Designing a minibinder against a Plakobranchidae retrotransposon gag domain-containing protein

The target is a retrotransposon gag domain-containing protein from Plakobranchidae, or possibly one domain of it.

Target sequence: MAGHSLIPLLQLDWENPNRQKAFNEWKDFMASYMVINKIPANEQWNYILLSSGPKGRDLLIASGITEDNKTNPDSAWSVYEEHMIEKPNKWVQRIKLQSFSQGENETIEEFVLRLKTKADKCSFSTTNVKEERITEQIIKGSKYQEEKKTAREDRPHNRTSHRDSKKL

Starting binder: SERERQSKRFKNRREIRTVAKQIIKILDNAKDDDDGGDDSEERRARLQRLAQRLRDLKKEFVRLQQ

Computed backbone of the complex, before any changes:
């Protein structure tokens, strides 16, 4: 059996664009790992700290966690969860969605799935509003033709965005 | 006539929207129904035809502006 104090685990990817999903998956992994390996509660805090990487260590230091709380893994979870729940600004996500175009080597299926994933982060009020926004982005951003030339640039998205602007 | 051109532009935009919504619907249904394997190849072929149709309609859109 290798020593447990320094064995790296699945490291939280702080740079993941979907930080909340990445955090939830990492937390579920760590919870399962510590149950399977029968890690005592008073040692779980250290495993969480090591697995969270340098950013997680910095957050815990900045949080001012007292020594009494270092025996309780929930104190680390709370600090990280509070930071990860810092909502992405829905208006920023909606603007990013408006910029999506089909890649040169991207199929329509891949493009629309990418649109659906981004739209899920935009906090639209209903499924119908979300679908309409995806529809408009398919129209605006899908491949026009093999050559992306003057004809496409002569038709700015004003005609398709006119309806979008009025609805948004 | 100008009236006829406006009618063609309207129908073109409506059909573009219809095709886009059909693509979304196929992908929404695929998550719920895709356990058979063979259906995924037929779904891919349908999506390829709809993608081609969408490209053709968008070319027509540009032509109708001229």

Every structure here is predicted, and every change in binding is computed from those structures rather than measured.

Q: The starting binder is the first incumbent. What happens with L27M/K31E/F61Y, in its first helix, loop and second helix respectively?

A: This candidate is predicted to strengthen binding and becomes the incumbent. Met27 keeps leucine's packing against target Glu109 and Val112, and its longer, flexible side chain also reaches Leu113. Glu31 forms a salt bridge with target Lys116, which the old lysine would tend to repel. Position 61 has no lasting contact either way. Elsewhere, binder Arg43 pairs with target Glu109. No single edit can take the credit.

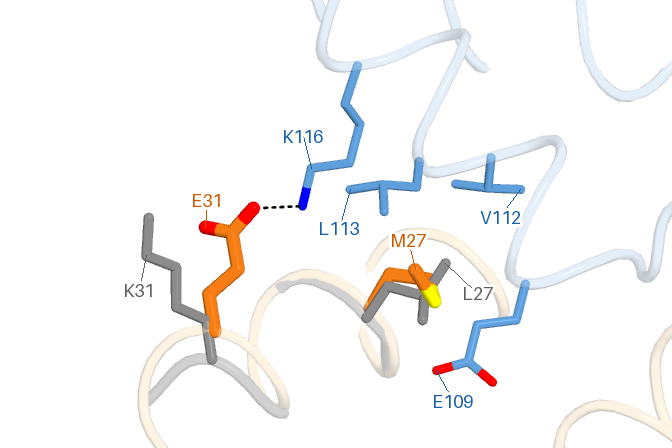
L27M/K31E near target Glu109, Val112, Leu113 and Lys116, with the old binder overlaid on the new pose, old side chains gray, new ones orange and target residues blue. In every panel, a dashed line is a polar contact in that particular model; the text follows the consensus of the predictions, so the two can differ.

Q: What does V62M do, near the end of the second helix?

A: Predicted binding is essentially unchanged, so the incumbent stays. Both hydrophobic side chains rest against target Tyr144, and the extra length finds no new partner.

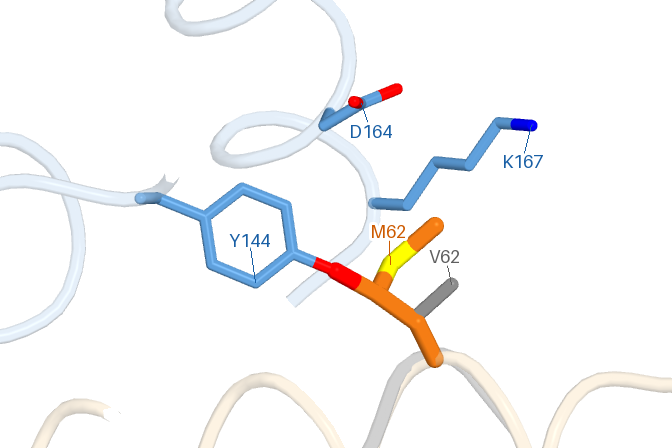
V62M in overlay, with target Tyr144, Asp164 and Lys167.

Q: And Q48R, which adds a positive charge to the second helix?

A: The predicted effect is neutral, and the edit is dropped. Neither glutamine nor arginine engages the target consistently.

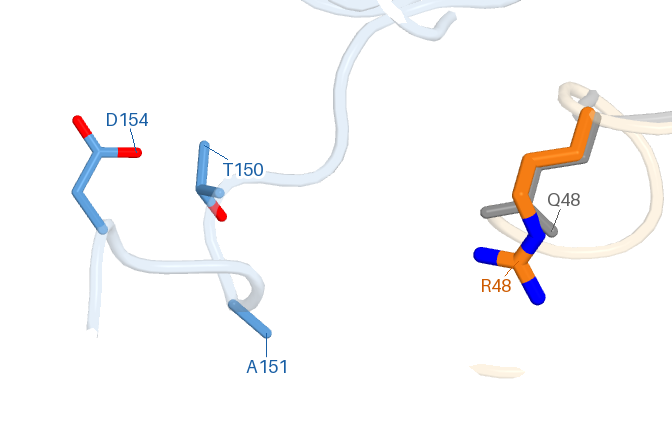
Q48R with target Thr150, Ala151 and Asp154.

Q: How does K59Q fare, removing a charge farther along that helix?

A: It leaves predicted binding about level and is not kept. Lysine's packing on target Tyr144 gives way to a hydrogen bond with that residue's backbone, apparently an even trade.

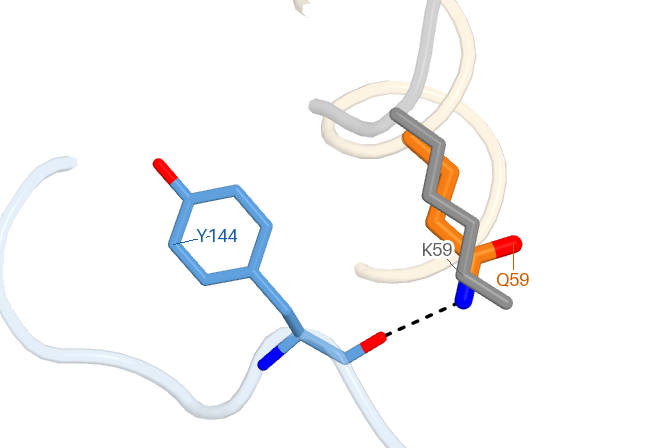
K59Q beside target Tyr144.

Q: What follows from I23M/I24H/D28R, all in the first helix?

A: The candidate is predicted to weaken binding greatly and is discarded. Binder Ile24 lies against target Glu131, Ile134, Thr135 and Ile138; histidine gives up the last two and touches Lys116. Met23 adds target Ile138 to its Ile108 contact, while Arg28 switches the salt bridge from target Lys116 to Glu131. A polar ring may fit poorly in isoleucine's place, but the charge reversal could also matter.

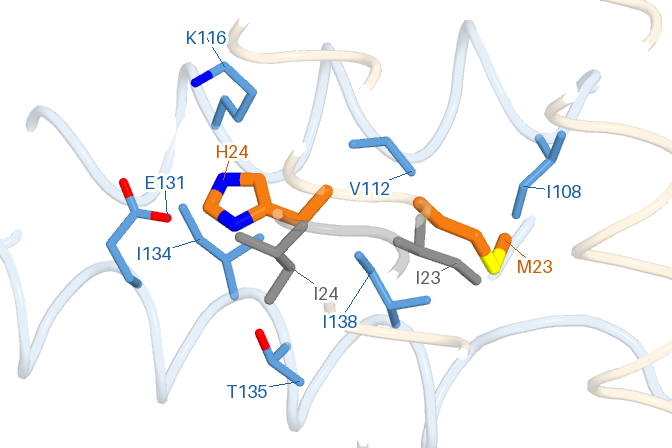
I23M/I24H among target Ile108, Lys116, Glu131, Ile134, Thr135 and Ile138.

Q: What about I24N/E41A/R44K, spread over both helices?

A: Predicted binding hardly moves, and the incumbent remains. Asn24 still touches target Ile138 and hydrogen-bonds to Lys116, Glu131 and Thr135, which may offset the lost hydrophobic packing. Lys44 touches target Glu109 without arginine's salt bridge, and position 41 stays out of contact. Binder Lys21 and Glu31 lose their bridges to target Glu132 and Lys116, respectively.

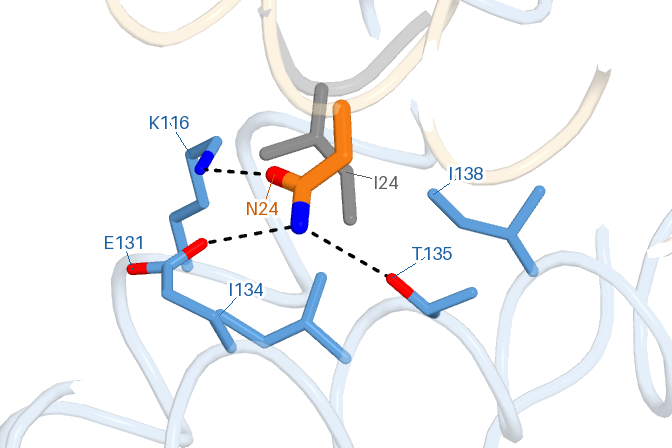
I24N with target Lys116, Glu131, Ile134, Thr135 and Ile138.

Q: Does shortening a loop side chain with E31D change anything?

A: No appreciable change is predicted, so binder Glu31 stays. Aspartate carries the same charge and still reaches target Lys116.

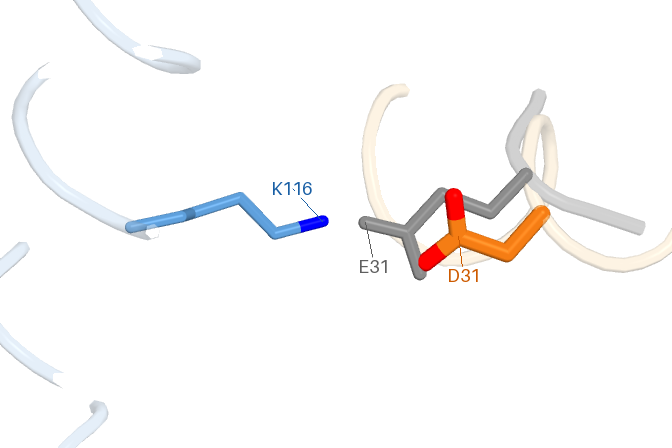
E31D beside target Lys116.

Q: How does R3Q/R43G/A51G do, with edits near the N-terminus and in the second helix?

A: The predicted effect is negative, and the edits are left behind. Gly43 loses arginine's salt bridge with target Glu109, and Gly51, lacking alanine's methyl group, only grazes target Ile108. Position 3 has no stable contact before or after. Glycine may also loosen the helix, though these possible causes cannot be separated.

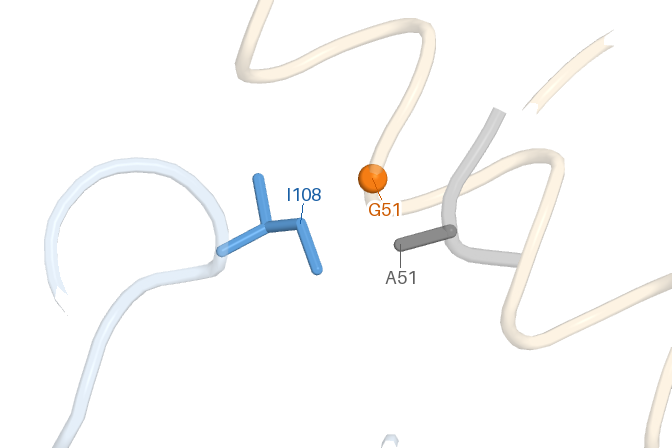
A51G beside target Ile108.

Q: What does I24S do on its own in the first helix?

A: It is predicted to impair binding, so binder Ile24 remains. Serine hydrogen-bonds to target Lys116 but abandons the packing on Glu131, Ile134, Thr135 and Ile138. Binder Glu31 also loses its salt bridge. Since asparagine is tolerated alongside other edits, the likely problem is that serine is too small to cover this patch, more than that it is polar.

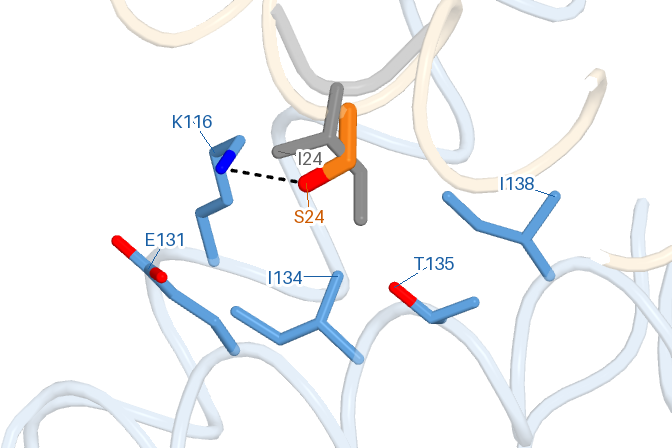
I24S with target Lys116, Glu131, Ile134, Thr135 and Ile138.

Q: What comes of D28N/L54E/R55L, which alters charges on both helices?

A: Predicted binding weakens sharply, and the candidate is set aside. Asn28 replaces the salt bridge to target Lys116 with hydrogen bonds to Lys116 and Glu131. Glu54 hydrogen-bonds to target Ser142, where leucine only brushes Ile138 and Ser142. Binder Arg55 lies along the target loop from Lys143 to Glu146, whereas Leu55 reaches only Tyr144. Reduced loop coverage and a charge near hydrophobic surface are both plausible costs.

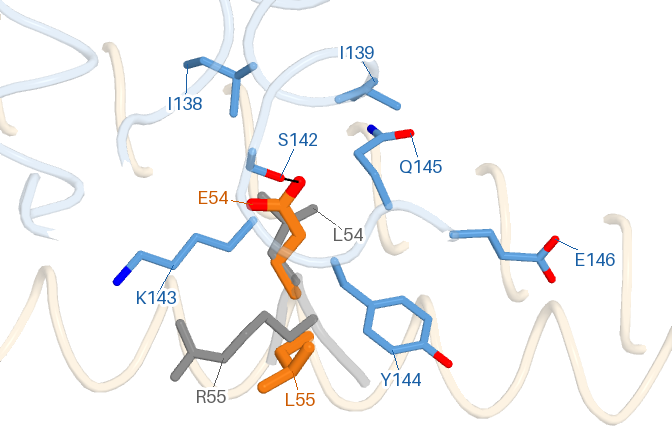
L54E/R55L with target Ile138, Ile139 and Ser142 through Glu146.

Q: What happens with M27F/R44K/D56A, which puts an aromatic ring in the first helix and edits the second?

A: The predicted effect is strongly negative, so the incumbent stands. Phe27 keeps methionine's target partners and adds Lys116, but binder Ile23 loses target Ile108, and Lys44 scarcely reaches target Glu109. Position 56 has no regular partner in either form. The rigid ring may disturb nearby packing, although it is not tested alone.

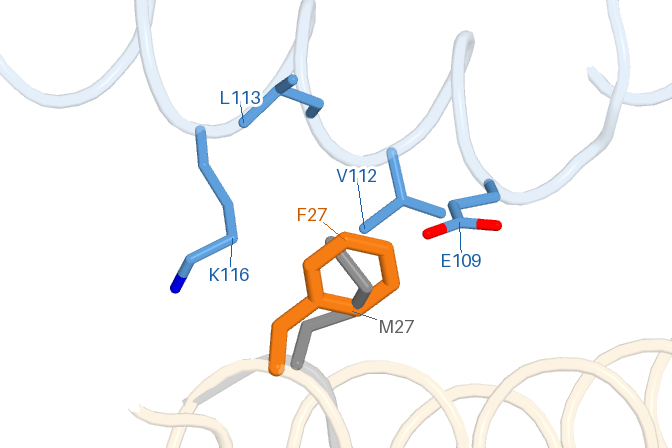
M27F in overlay, with target Glu109, Val112, Leu113 and Lys116.

Q: And L54I, a change of branching in the second helix?

A: Binding is predicted to stay much the same, and leucine is retained. Both isomers make only glancing contact with target Ile138 and Ser142. Binder Arg55 and Lys58 lose some hold on the target loop, while binder Arg17 gains packing on target Ile139.

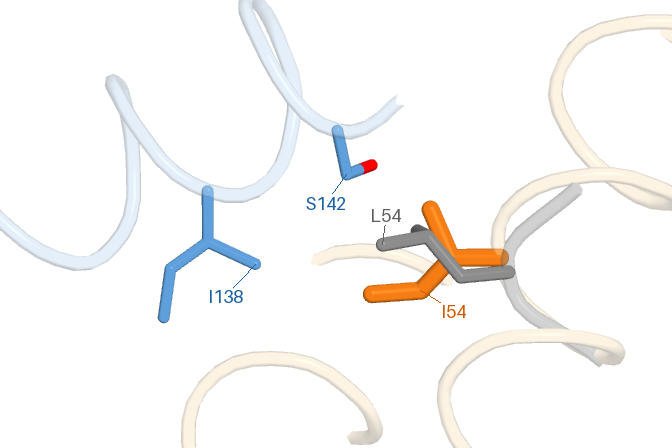
L54I in overlay, with target Ile138 and Ser142.

Q: How does R44K/L47F/Q48M fare, clustered in the second helix?

A: It is predicted to impair binding severely and is not adopted. Phe47 adds target Ile108 to leucine's Glu109 contact, but binder Ile23 loses its own contact with Ile108. Binder positions 43 and 44 both lose their salt bridges to target Glu109, and position 48 remains unengaged. R44K also appears in a neutral candidate, so crowding by the ring is a reasonable but unproven explanation.

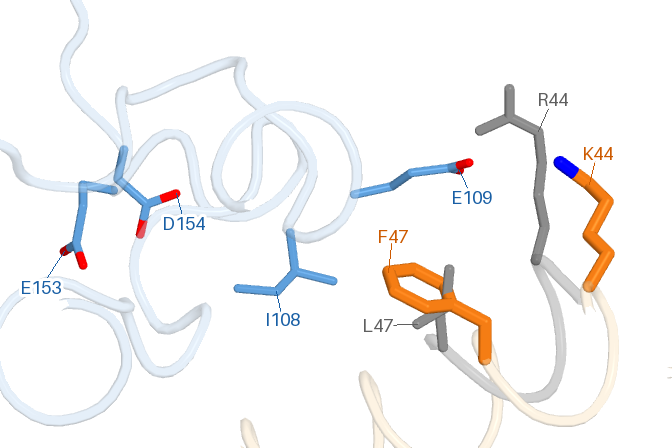
R44K/L47F with target Ile108, Glu109, Glu153 and Asp154.

Q: What does E41W do, early in the second helix?

A: The predicted effect is negligible, and glutamate stays. Neither side chain settles against the target, so tryptophan's broad surface goes unused.

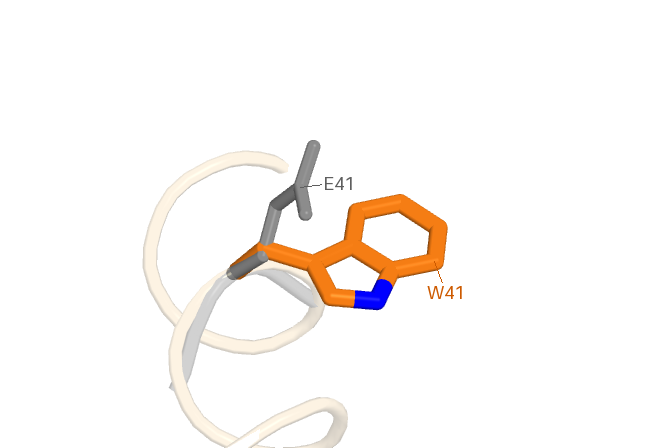
E41W in overlay, with no target residue near enough to draw.

Q: What about I16M, midway along the first helix?

A: This edit is predicted to improve binding, and the candidate becomes the incumbent. Methionine lies against target Ile139, as isoleucine does. Nearby, binder Arg13 and Arg17 gain salt bridges with target Glu136, and Arg17 also meets target Thr135, while binder Ala20 and Arg55 lose target Ile139 and Gln145, respectively. The unbranched side chain may let the helix settle in a way that suits the arginines.

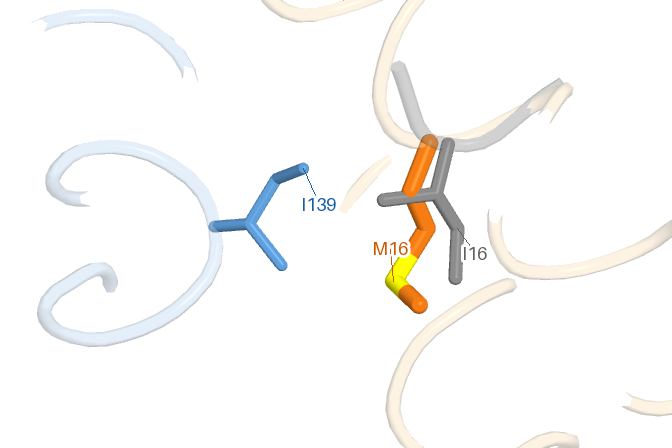
I16M beside target Ile139.

Q: What results from R13K/I24L/L47I, conservative edits across both helices?

A: Predicted binding is comparable, and the incumbent holds. Lys13 loses the bridge to target Glu136, Leu24 trades target Thr135 and Ile138 for Lys116, and Ile47 still touches target Glu109. Binder Ala20 regains target Ile139, but other nearby packing is lost. The contacts do not fully explain why this costs so little.

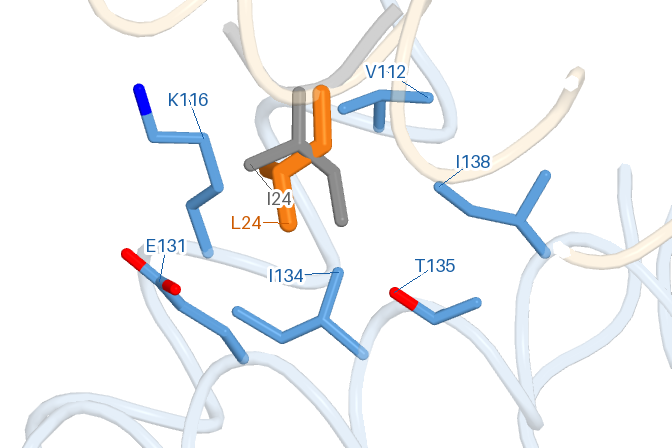
I24L among target Val112, Lys116, Glu131, Ile134, Thr135 and Ile138.

Q: What happens with R55S/K58L/V62L, toward the binder's C-terminus?

A: A large weakening of binding is predicted, and the edits are rejected. This candidate cannot be placed reliably on the target, so its contacts are unknown. In the incumbent, Arg55 pairs with target Glu146, Lys58 hydrogen-bonds to the backbone of target Ile139 and Ser142, and Val62 lightly touches target Tyr144. Serine cannot form that salt bridge, nor leucine those hydrogen bonds, which may leave this end unanchored.

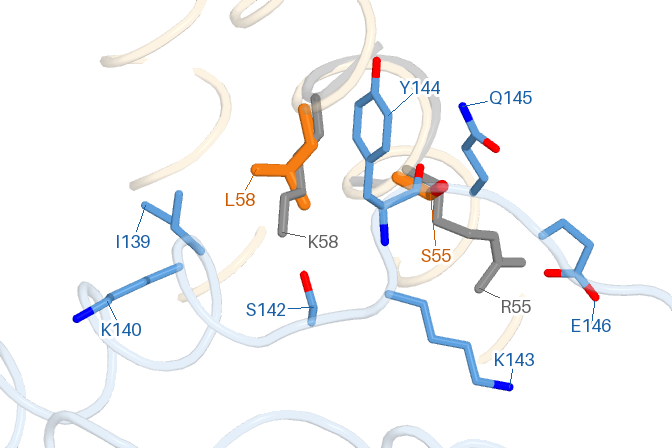
R55S/K58L laid onto the earlier design's pose, with target Ile139, Ser142, Tyr144 and Glu146.

The best design overall carries I16M/L27M/K31E/F61Y. It is predicted to bind more strongly than the starting binder, and its interface is modelled with confidence.

Final binder: SERERQSKRFKNRREMRTVAKQIIKIMDNAEDDDDGGDDSEERRARLQRLAQRLRDLKKEYVRLQQ

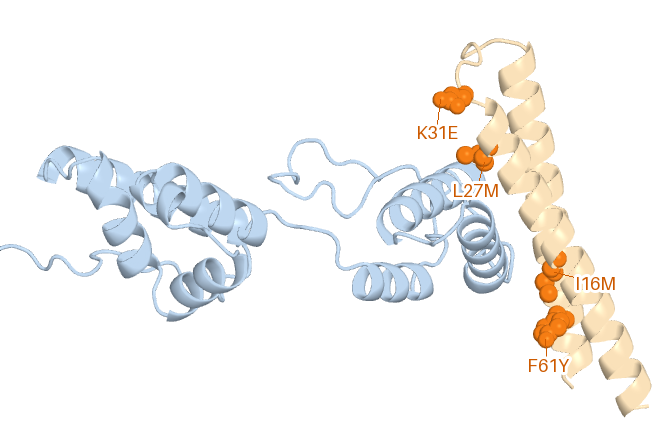
The final complex, with the target pale blue, the binder pale orange and side chains that differ from the start as orange spheres.

The predictions favor a hydrophobic stripe along the binder's first helix: Met16 on target Ile139, Ala20 and Ile24 around target Thr135 and Ile138, Ile23 on target Ile108, and Met27 on target Val112 and Leu113. Position 24 seems to need a medium-sized side chain, with leucine and asparagine tolerated in combination. On the second helix, Leu47 and Ala51 cover target Glu109 and Ile108.

Around this core, they favor complementary charges: binder Arg13, Arg17 and Lys21 facing target Glu132 and Glu136, Asp28 facing target Lys116, Arg43 facing target Glu109, and Arg55 facing target Glu146, with Lys58 donating hydrogen bonds to the target backbone.

They disfavor serine at binder position 24. On the less certain evidence of combined edits, they also disfavor rings at 24, 27 and 47, glycines in the second helix, an acid at 54, and removal of the basic side chains at 55 and 58. Single edits at 41, 48, 59 and 62 offer no predicted gain.